The target is ethyl tert-butyl ether degradation protein EthD, from Actinomycetes.

Target sequence: MADKFIQIVFSNPLDGKDDEFNDWYDNVHIPDLLSIPGMLSAQRYNLKDAQIYHAEGSTAPAHRYAVIYEMEGDVNAILGKIQEGVAAGQITMADCLDMSSWQLSFWTARSSEVNA

Starting minibinder: PSPKEELEEHKKFLDENLPDILREMAKENGLEFTSESDEYIGKFMKKHFKKLKKFMRKKFGKKAAALMYFILWRYHDIIAQ

This is the structural model for those sequences.
């Protein structure tokens, strides 16, 4: 069986750079990453406004954007290929990405999908 | 050079130069830089990220973005606690 998993990435653009960030992400970054063997799909998400953050003293979510990638195979080999691509100038990391707030993690399914 | 060779060159460059780069940035900004341990370096860079980004752009020009990527990737386990 293929060893399938997901990557969740939370990110922000630099202040005022949302249009440039989204253009790069949609038209450059995702295509570049999906060219790497083992990267199966990508779906980007906007933060949805929700009232659970309205309590006094509470911290708002730290990120306005997320992407979920479906992946398969050896996660470290895939990451290695991405890192090689960045070092060689084949994968561009945009200046409008705020790397100091950038967070990513990898997850395997715990269960099959459960429907209502 | 191959993408793998480029990656190893970036890693070697950071291994050999990052403490001196941070010491220079610290001096320019009136900051103290007092340890070369990985834990200290990671926390120092996170605390002063904006100053580091400006310094790296000034010093390395177009190469700064890739170097910053590898710096953050190398130290993410220390910073992301």
């Amino acid at each position: 069986m293929a060893d399938k998993f997901i990557q969740i990435v939370f990110s922000n653009p630099l202040d005022g750079k949302d249009d440039e960030f989204n253009d790069w992400y949609d038209n450059v970054h995702i295509p570049d990453l999906l060219s790497i063997p083992g990267m199966l799909s990508a779906q980007r998400y906007n933060l949805k406004d929700a009232q659970i953050y309205h309590a006094e003293g509470s911290t708002a979510p730290a990120h306005r954007y997320a992407v979920i990638y479906e992946m398969e195979g050896d996660v470290n080999a895939i990451l290695g290929k991405i890192q090689e691509g960045v070092a060689a100038g084949q994968i561009t990391m945009a200046d409008c990405l705020d790397m100091s707030s950038w967070q990513l993690s990898f997850w395997t399914a715990r269960s099959s999908e459960v429907n209502a | 050079p191959s993408p793998k060779e480029e990656l190893e060159e970036h890693k070697k460059f950071l291994d050999e130069n990052l403490p001196d780069i941070l010491r220079e940035m610290a001096k320019e900004n009136g900051l103290e830089f007092t340890s070369e341990s990985d834990e200290y370096i990671g926390k120092f860079m996170k605390k002063h990220f904006k100053k580091l980004k400006k310094f790296m752009r000034k010093k390395f020009g177009k190469k700064a973005a890739a170097l910053m990527y590898f710096i953050l990737w190398r130290y993410h386990d220390i910073i992301a606690q």

All structures and binding outcomes here are computed predictions; none is an experimental measurement.

## Variant 1: P3L and R57N

Swapping in P3L and R57N ranks worse than the starting design, which remains the current lead. Originally, P3 in binder helix 1 rests on target E84 and A88, while R57 in helix 2 forms a salt bridge with target D95. The variant cannot be placed reliably, so losing that charge pair is only a possible cause.

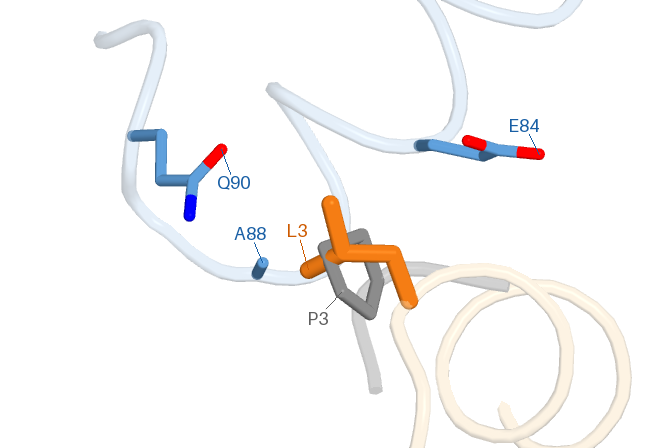
P3L near target E84, A88 and Q90, with the old side chain gray, the new one orange and target residues blue. The close-ups each come from a single predicted structure, whose polar contacts are dashed; the text follows the consensus of the predictions, so the two can differ.

## Variant 2: F49N and R57K

F49N with R57K is predicted to improve binding and becomes the current lead. Binder N49 keeps phenylalanine's contact with target S100 but loses M99. K57 preserves the salt bridge to target D95, which binder K53 now touches too. Lysines may suit this acidic spot, though neither swap is tested alone.

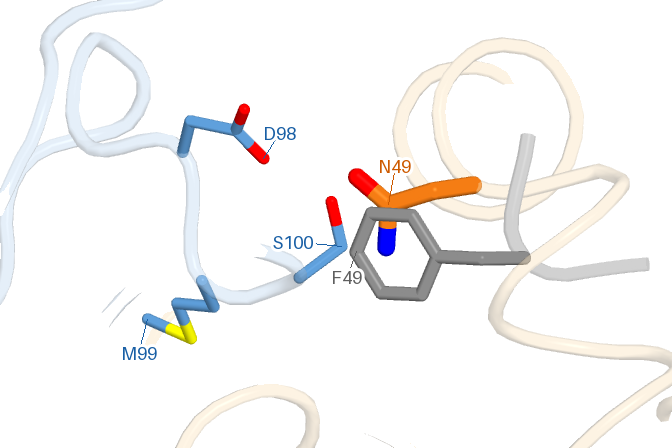
F49N beside target D98, M99 and S100.

## Variant 3: H10M and A65L

H10M plus A65L comes out ahead in the prediction, and both carry forward. Binder position 10 touches target A87 either way. In helix 3, A65 reaches only target M93, whereas leucine spans M93, A94 and D95. Binder K53 also gains a salt bridge to D95. Leucine's broader coverage plausibly contributes.

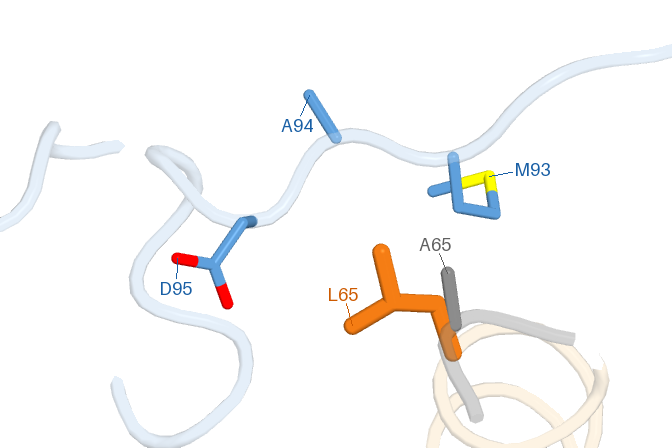
A65L with target M93, A94 and D95.

## Variant 4: L65D and M68W

Together, L65D and M68W are expected to hurt, so neither stays. Binder W68 leans on target M99, which methionine only grazed. D65, however, gives up leucine's packing and puts a negative charge near target D95, which loses its salt bridge to binder K53. Repulsion is a likely factor, though tryptophan may share the blame.

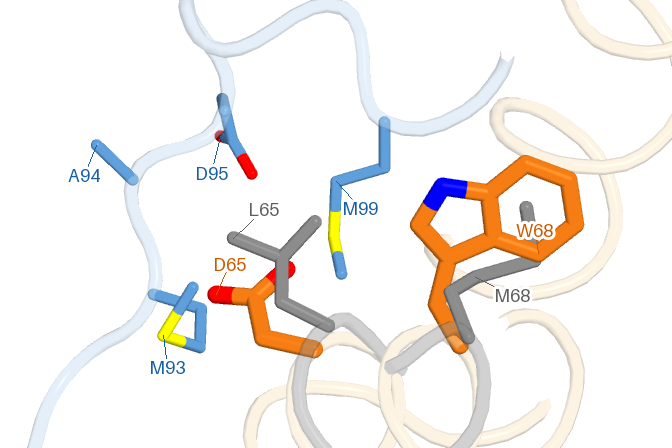
L65D and M68W near target M93, A94, D95 and M99.

## Variant 5: N49Y

N49Y alone is predicted to boost binding and joins the current lead. Where asparagine touches only target S100, tyrosine lies along D98, M99 and S100 and hydrogen-bonds to the backbone of L97 and M99. A ring tipped with a hydroxyl seems to suit this loop, at least in this design.

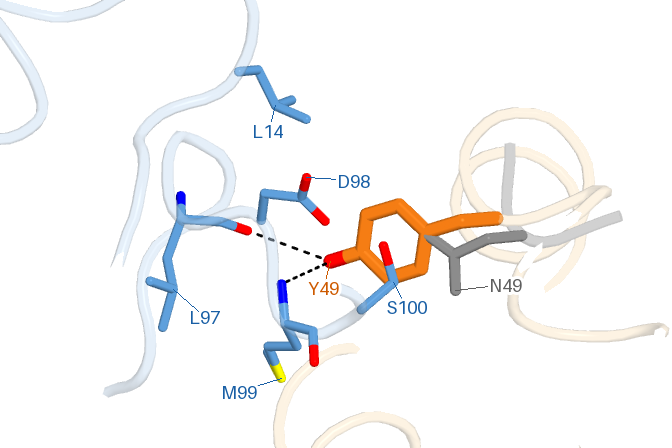
N49Y among target L14 and residues L97 to S100.

## Variant 6: E6G and Y69E

The pair E6G and Y69E ranks far worse and is dropped. In the current lead, E6 touches target A87 and A88, and Y69 sits against target V86, M93 and W102. No dependable binding arrangement emerges for the variant. A charge on that hydrophobic patch could be costly, and glycine could loosen helix 1.

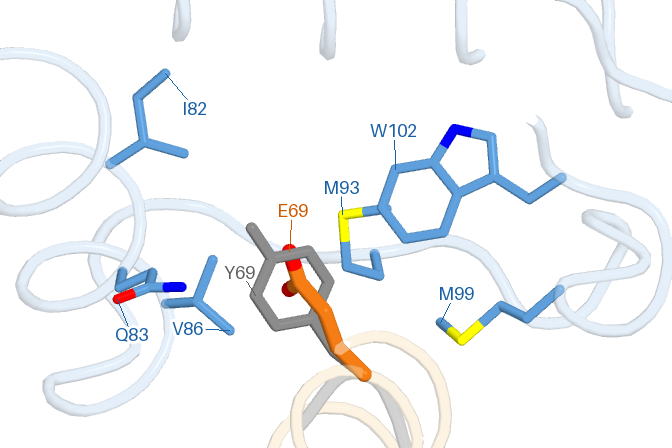
Y69E facing target residues including V86, M93 and W102.

## Variant 7: A66M and Y69W

Combining A66M and Y69W is predicted to diminish binding sharply, leaving the current lead in place. Both original residues touch target V86, so enlarging them together may overcrowd it. That is a guess, since the variant's placement is too uncertain to show new contacts.

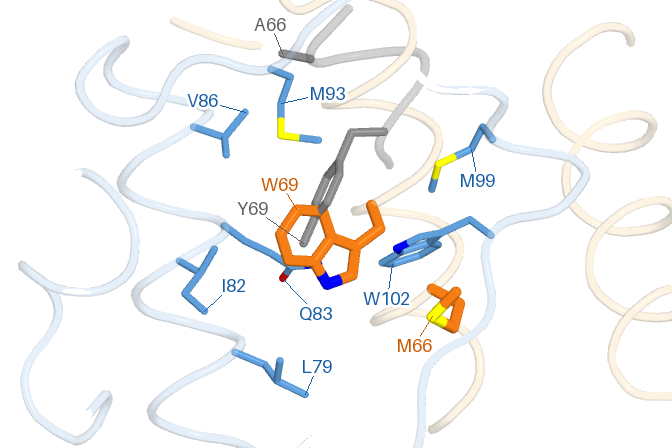
Y69W and A66M near target residues including V86, M93 and W102.

## Variant 8: A66L and L72I

With A66L and L72I, the design comes out behind in the prediction and is set aside. Binder L66 touches target V86 just as alanine does, while I72 keeps target M99 but loses S100. Binder Y49 also loses its hydrogen bond to target L97. Extra bulk or altered branching may shift the binder against the loop.

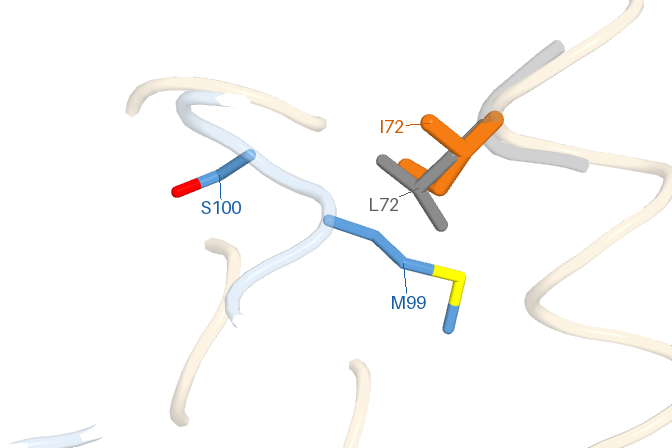
L72I next to target M99 and S100.

## Variant 9: L72R and A80Q

L72R and A80Q leave the ranking about level and are not kept. Binder R72 trades leucine's contact with target S100 for W102 and hydrogen-bonds to the M99 and W102 backbone. Meanwhile, binder positions 80 and 76 lose hydrogen bonds to target Q103 and W102, respectively. The gains and losses may cancel.

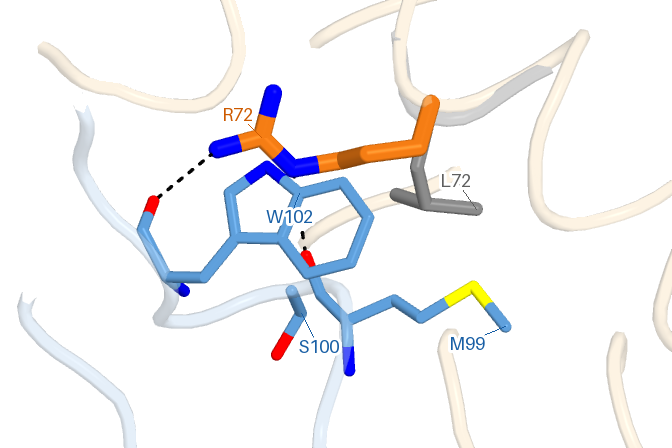
L72R with target M99, S100 and W102.

## Variant 10: E6A

E6A makes little predicted difference, so the current lead keeps its glutamate. Alanine touches the same target residues, A87 and A88, suggesting that the acidic group adds little against these small nonpolar side chains.

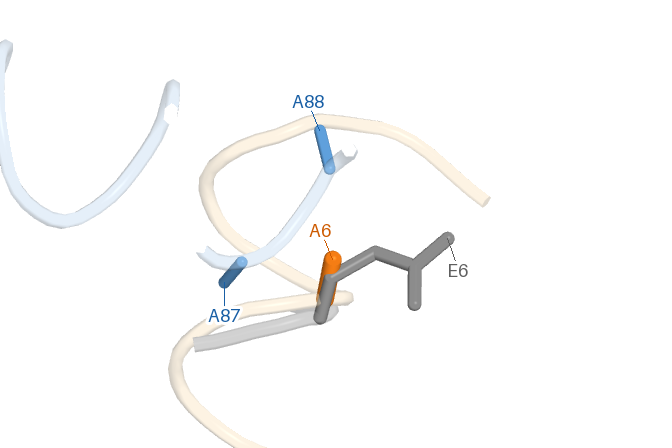
E6A opposite target A87 and A88.

## Variant 11: L72M and A80N

L72M with A80N ranks better and takes over as the current lead. Binder M72 retains leucine's contacts with target M99 and S100. Alanine at 80 can hydrogen-bond to target Q103 only through backbone atoms, whereas asparagine bonds to Q103 and the W102 backbone. Binder H76 loses its own bond to W102, and binder K46 gains one to target S100. This rearranged network may explain the pair's advantage.

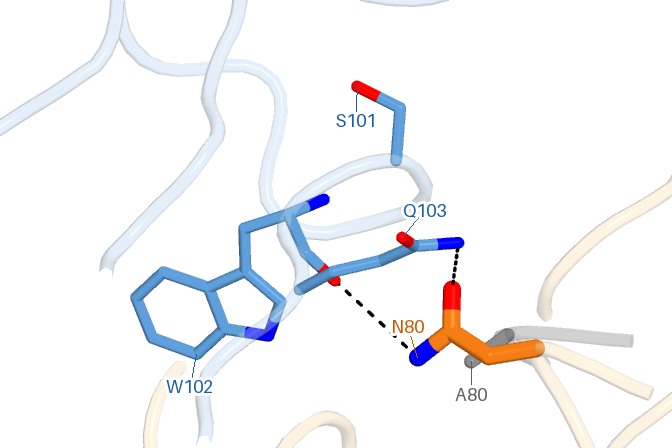
A80N alongside target S101, W102 and Q103.

## Variant 12: W73L

The single swap W73L is expected to help and is carried forward. Tryptophan touches target L104, while leucine meets target W102 instead, and binder K11 gains a hydrogen bond to target Q83. The smaller hydrophobic side chain may let the helices settle more comfortably.

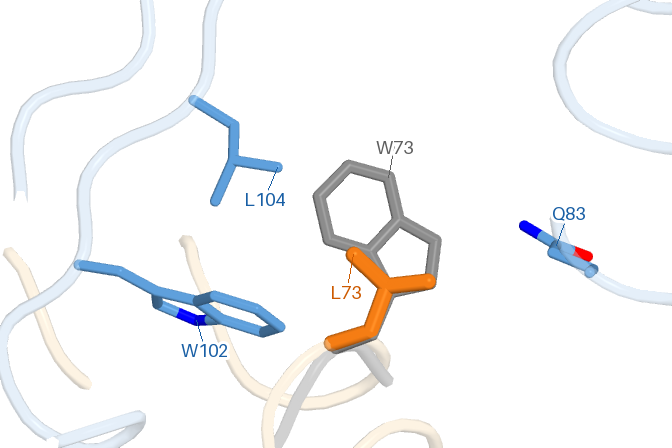
W73L near target Q83, W102 and L104.

## Variant 13: E6A

On this newer background, E6A ranks about the same and is not adopted. Contacts with target A87 and A88 survive. Binder K4 loses target E84 and binder K11 loses its bond to target Q83, so neither interaction looks essential.

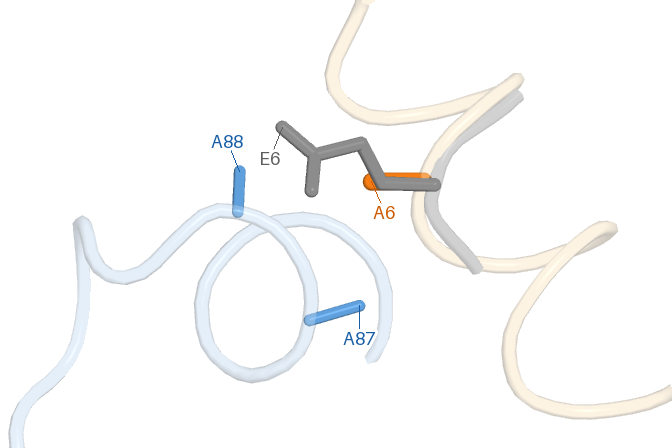
E6A beside target A87 and A88.

## Variant 14: M10H and F70L

Predicted binding hardly moves with M10H and F70L, and the current lead stands. Binder H10 still touches target A87. L70 keeps target Q83 but loses phenylalanine's reach to V86 and A87. Both positions appear tolerant, unless the swaps offset each other.

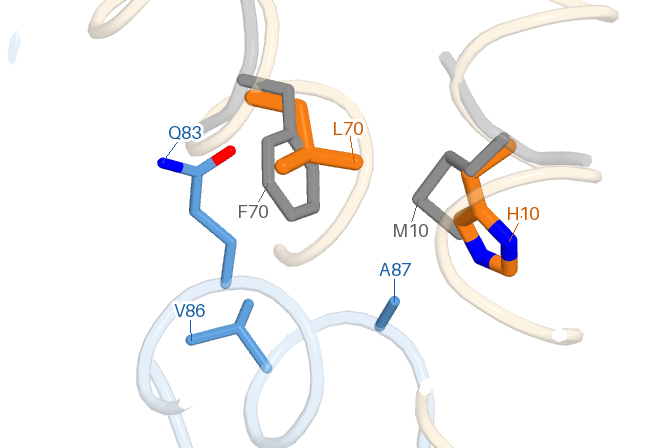
F70L and M10H with target Q83, V86 and A87.

## Variant 15: K53R and M68W

K53R plus M68W is predicted to impair binding severely, and both are discarded. Binder R53 keeps lysine's bonds to target D95 and adds L14, while W68 still touches target M99. Binder K46 and M72 both lose target S100, but the contacts hardly explain so large a drop. Both variants containing M68W fall behind, making its bulk a suspect, though it is never tested alone.

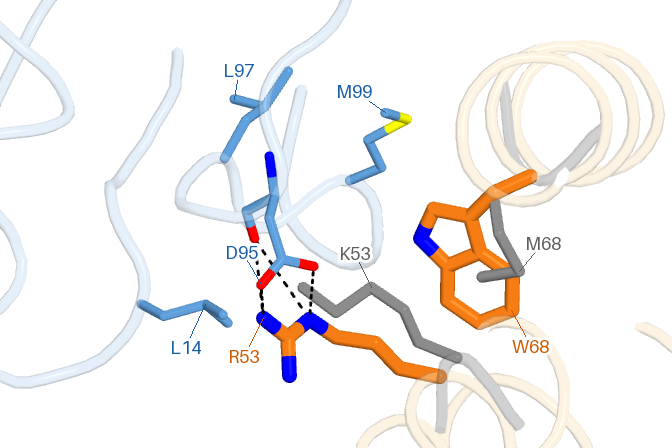
K53R and M68W among target L14, D95, L97 and M99.

## Variant 16: Y49E

Y49E comes out far behind in the prediction and is rejected. Glutamate loses tyrosine's hydrogen bonds to target L97 and M99 and sits close to the acidic D98. The salt bridge from binder K53 to target D95 also disappears. Charge repulsion is the likeliest reading.

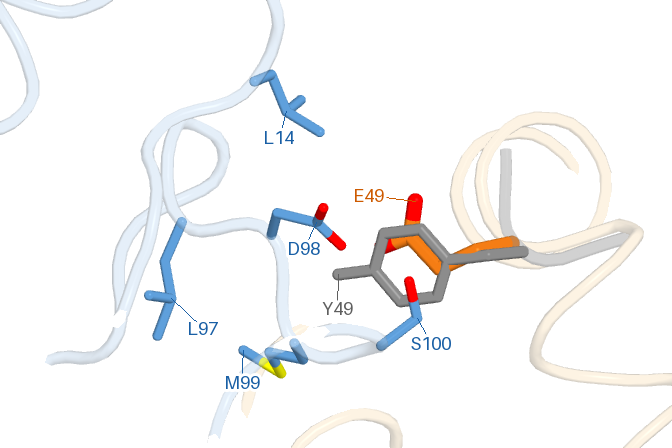
Y49E near target L14 and residues L97 to S100.

## Variant 17: Y49N

Y49N roughly ties with the current lead, which keeps tyrosine. Asparagine touches only target S100, but binder K53 picks up the hydrogen bond to target L97, and binder Y69 reaches target M99. Tyrosine's edge in variant 5 therefore seems to depend on its surroundings, and glutamate's penalty probably reflects charge more than the missing ring.

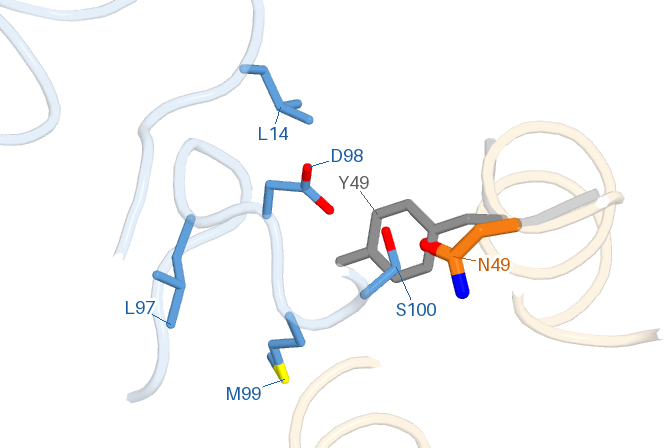
Y49N with target L14 and residues L97 to S100.

## Variant 18: L7R

The ranking is essentially unchanged by L7R, so leucine stays. Arginine keeps the contacts with target Q83 and E84, loses A87, and hydrogen-bonds to Q83 in place of binder K11, apparently an even trade.

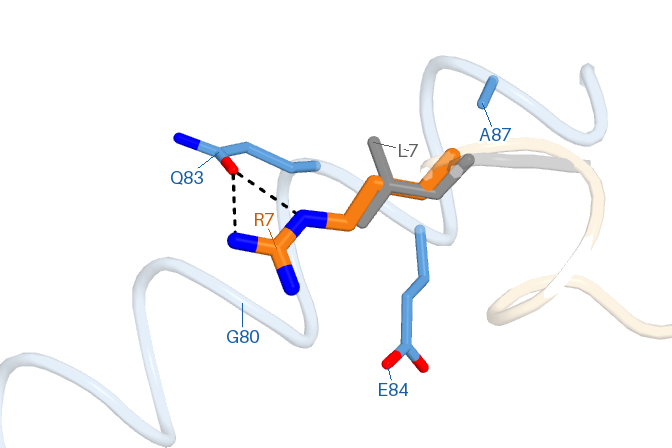
L7R beside target G80, Q83, E84 and A87.

## The overall result

The best design is variant 12, which carries H10M, F49Y, R57K, A65L, L72M, W73L and A80N relative to the start. It ranks far better than the starting design, and its interface is predicted with confidence.

Final sequence: PSPKEELEEMKKFLDENLPDILREMAKENGLEFTSESDEYIGKFMKKHYKKLKKFMKKKFGKKALALMYFIMLRYHDIINQ

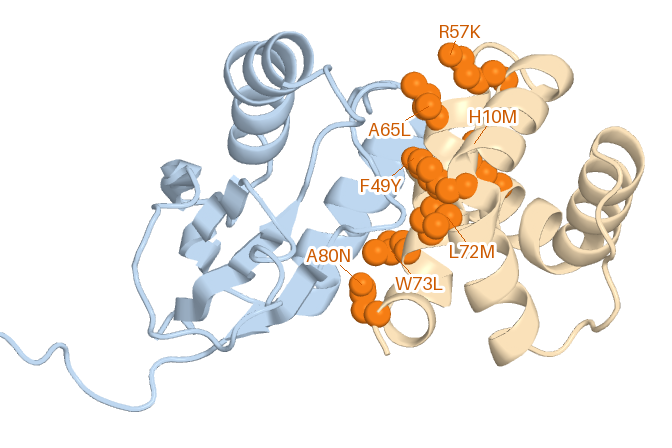
The final complex, with the target pale blue, the binder pale orange and side chains that differ from the start as orange spheres.

## What this target wants

The predictions favor a hydrophobic face on binder helix 3: L65 over target M93 to D95, Y69 against V86, M93 and W102, M68 and M72 on M99, and leucine rather than tryptophan at 73, against W102.

Around that face, they favor polar partners. Binder K53 and K57 pair with target D95, and binder N80 hydrogen-bonds to target W102 and Q103. Binder position 49 does best with a neutral hydrogen-bonding residue, either tyrosine or, in the final background, asparagine. Helix 1, lying along target Q83 to A88, tolerates E6A and L7R.

The clearest thing to avoid is negative charge at binder position 49, near target D98, and probably at 65, near D95. Paired swaps also argue, less firmly, against tryptophan at binder position 68, larger residues at 66, and glutamate or tryptophan in place of Y69.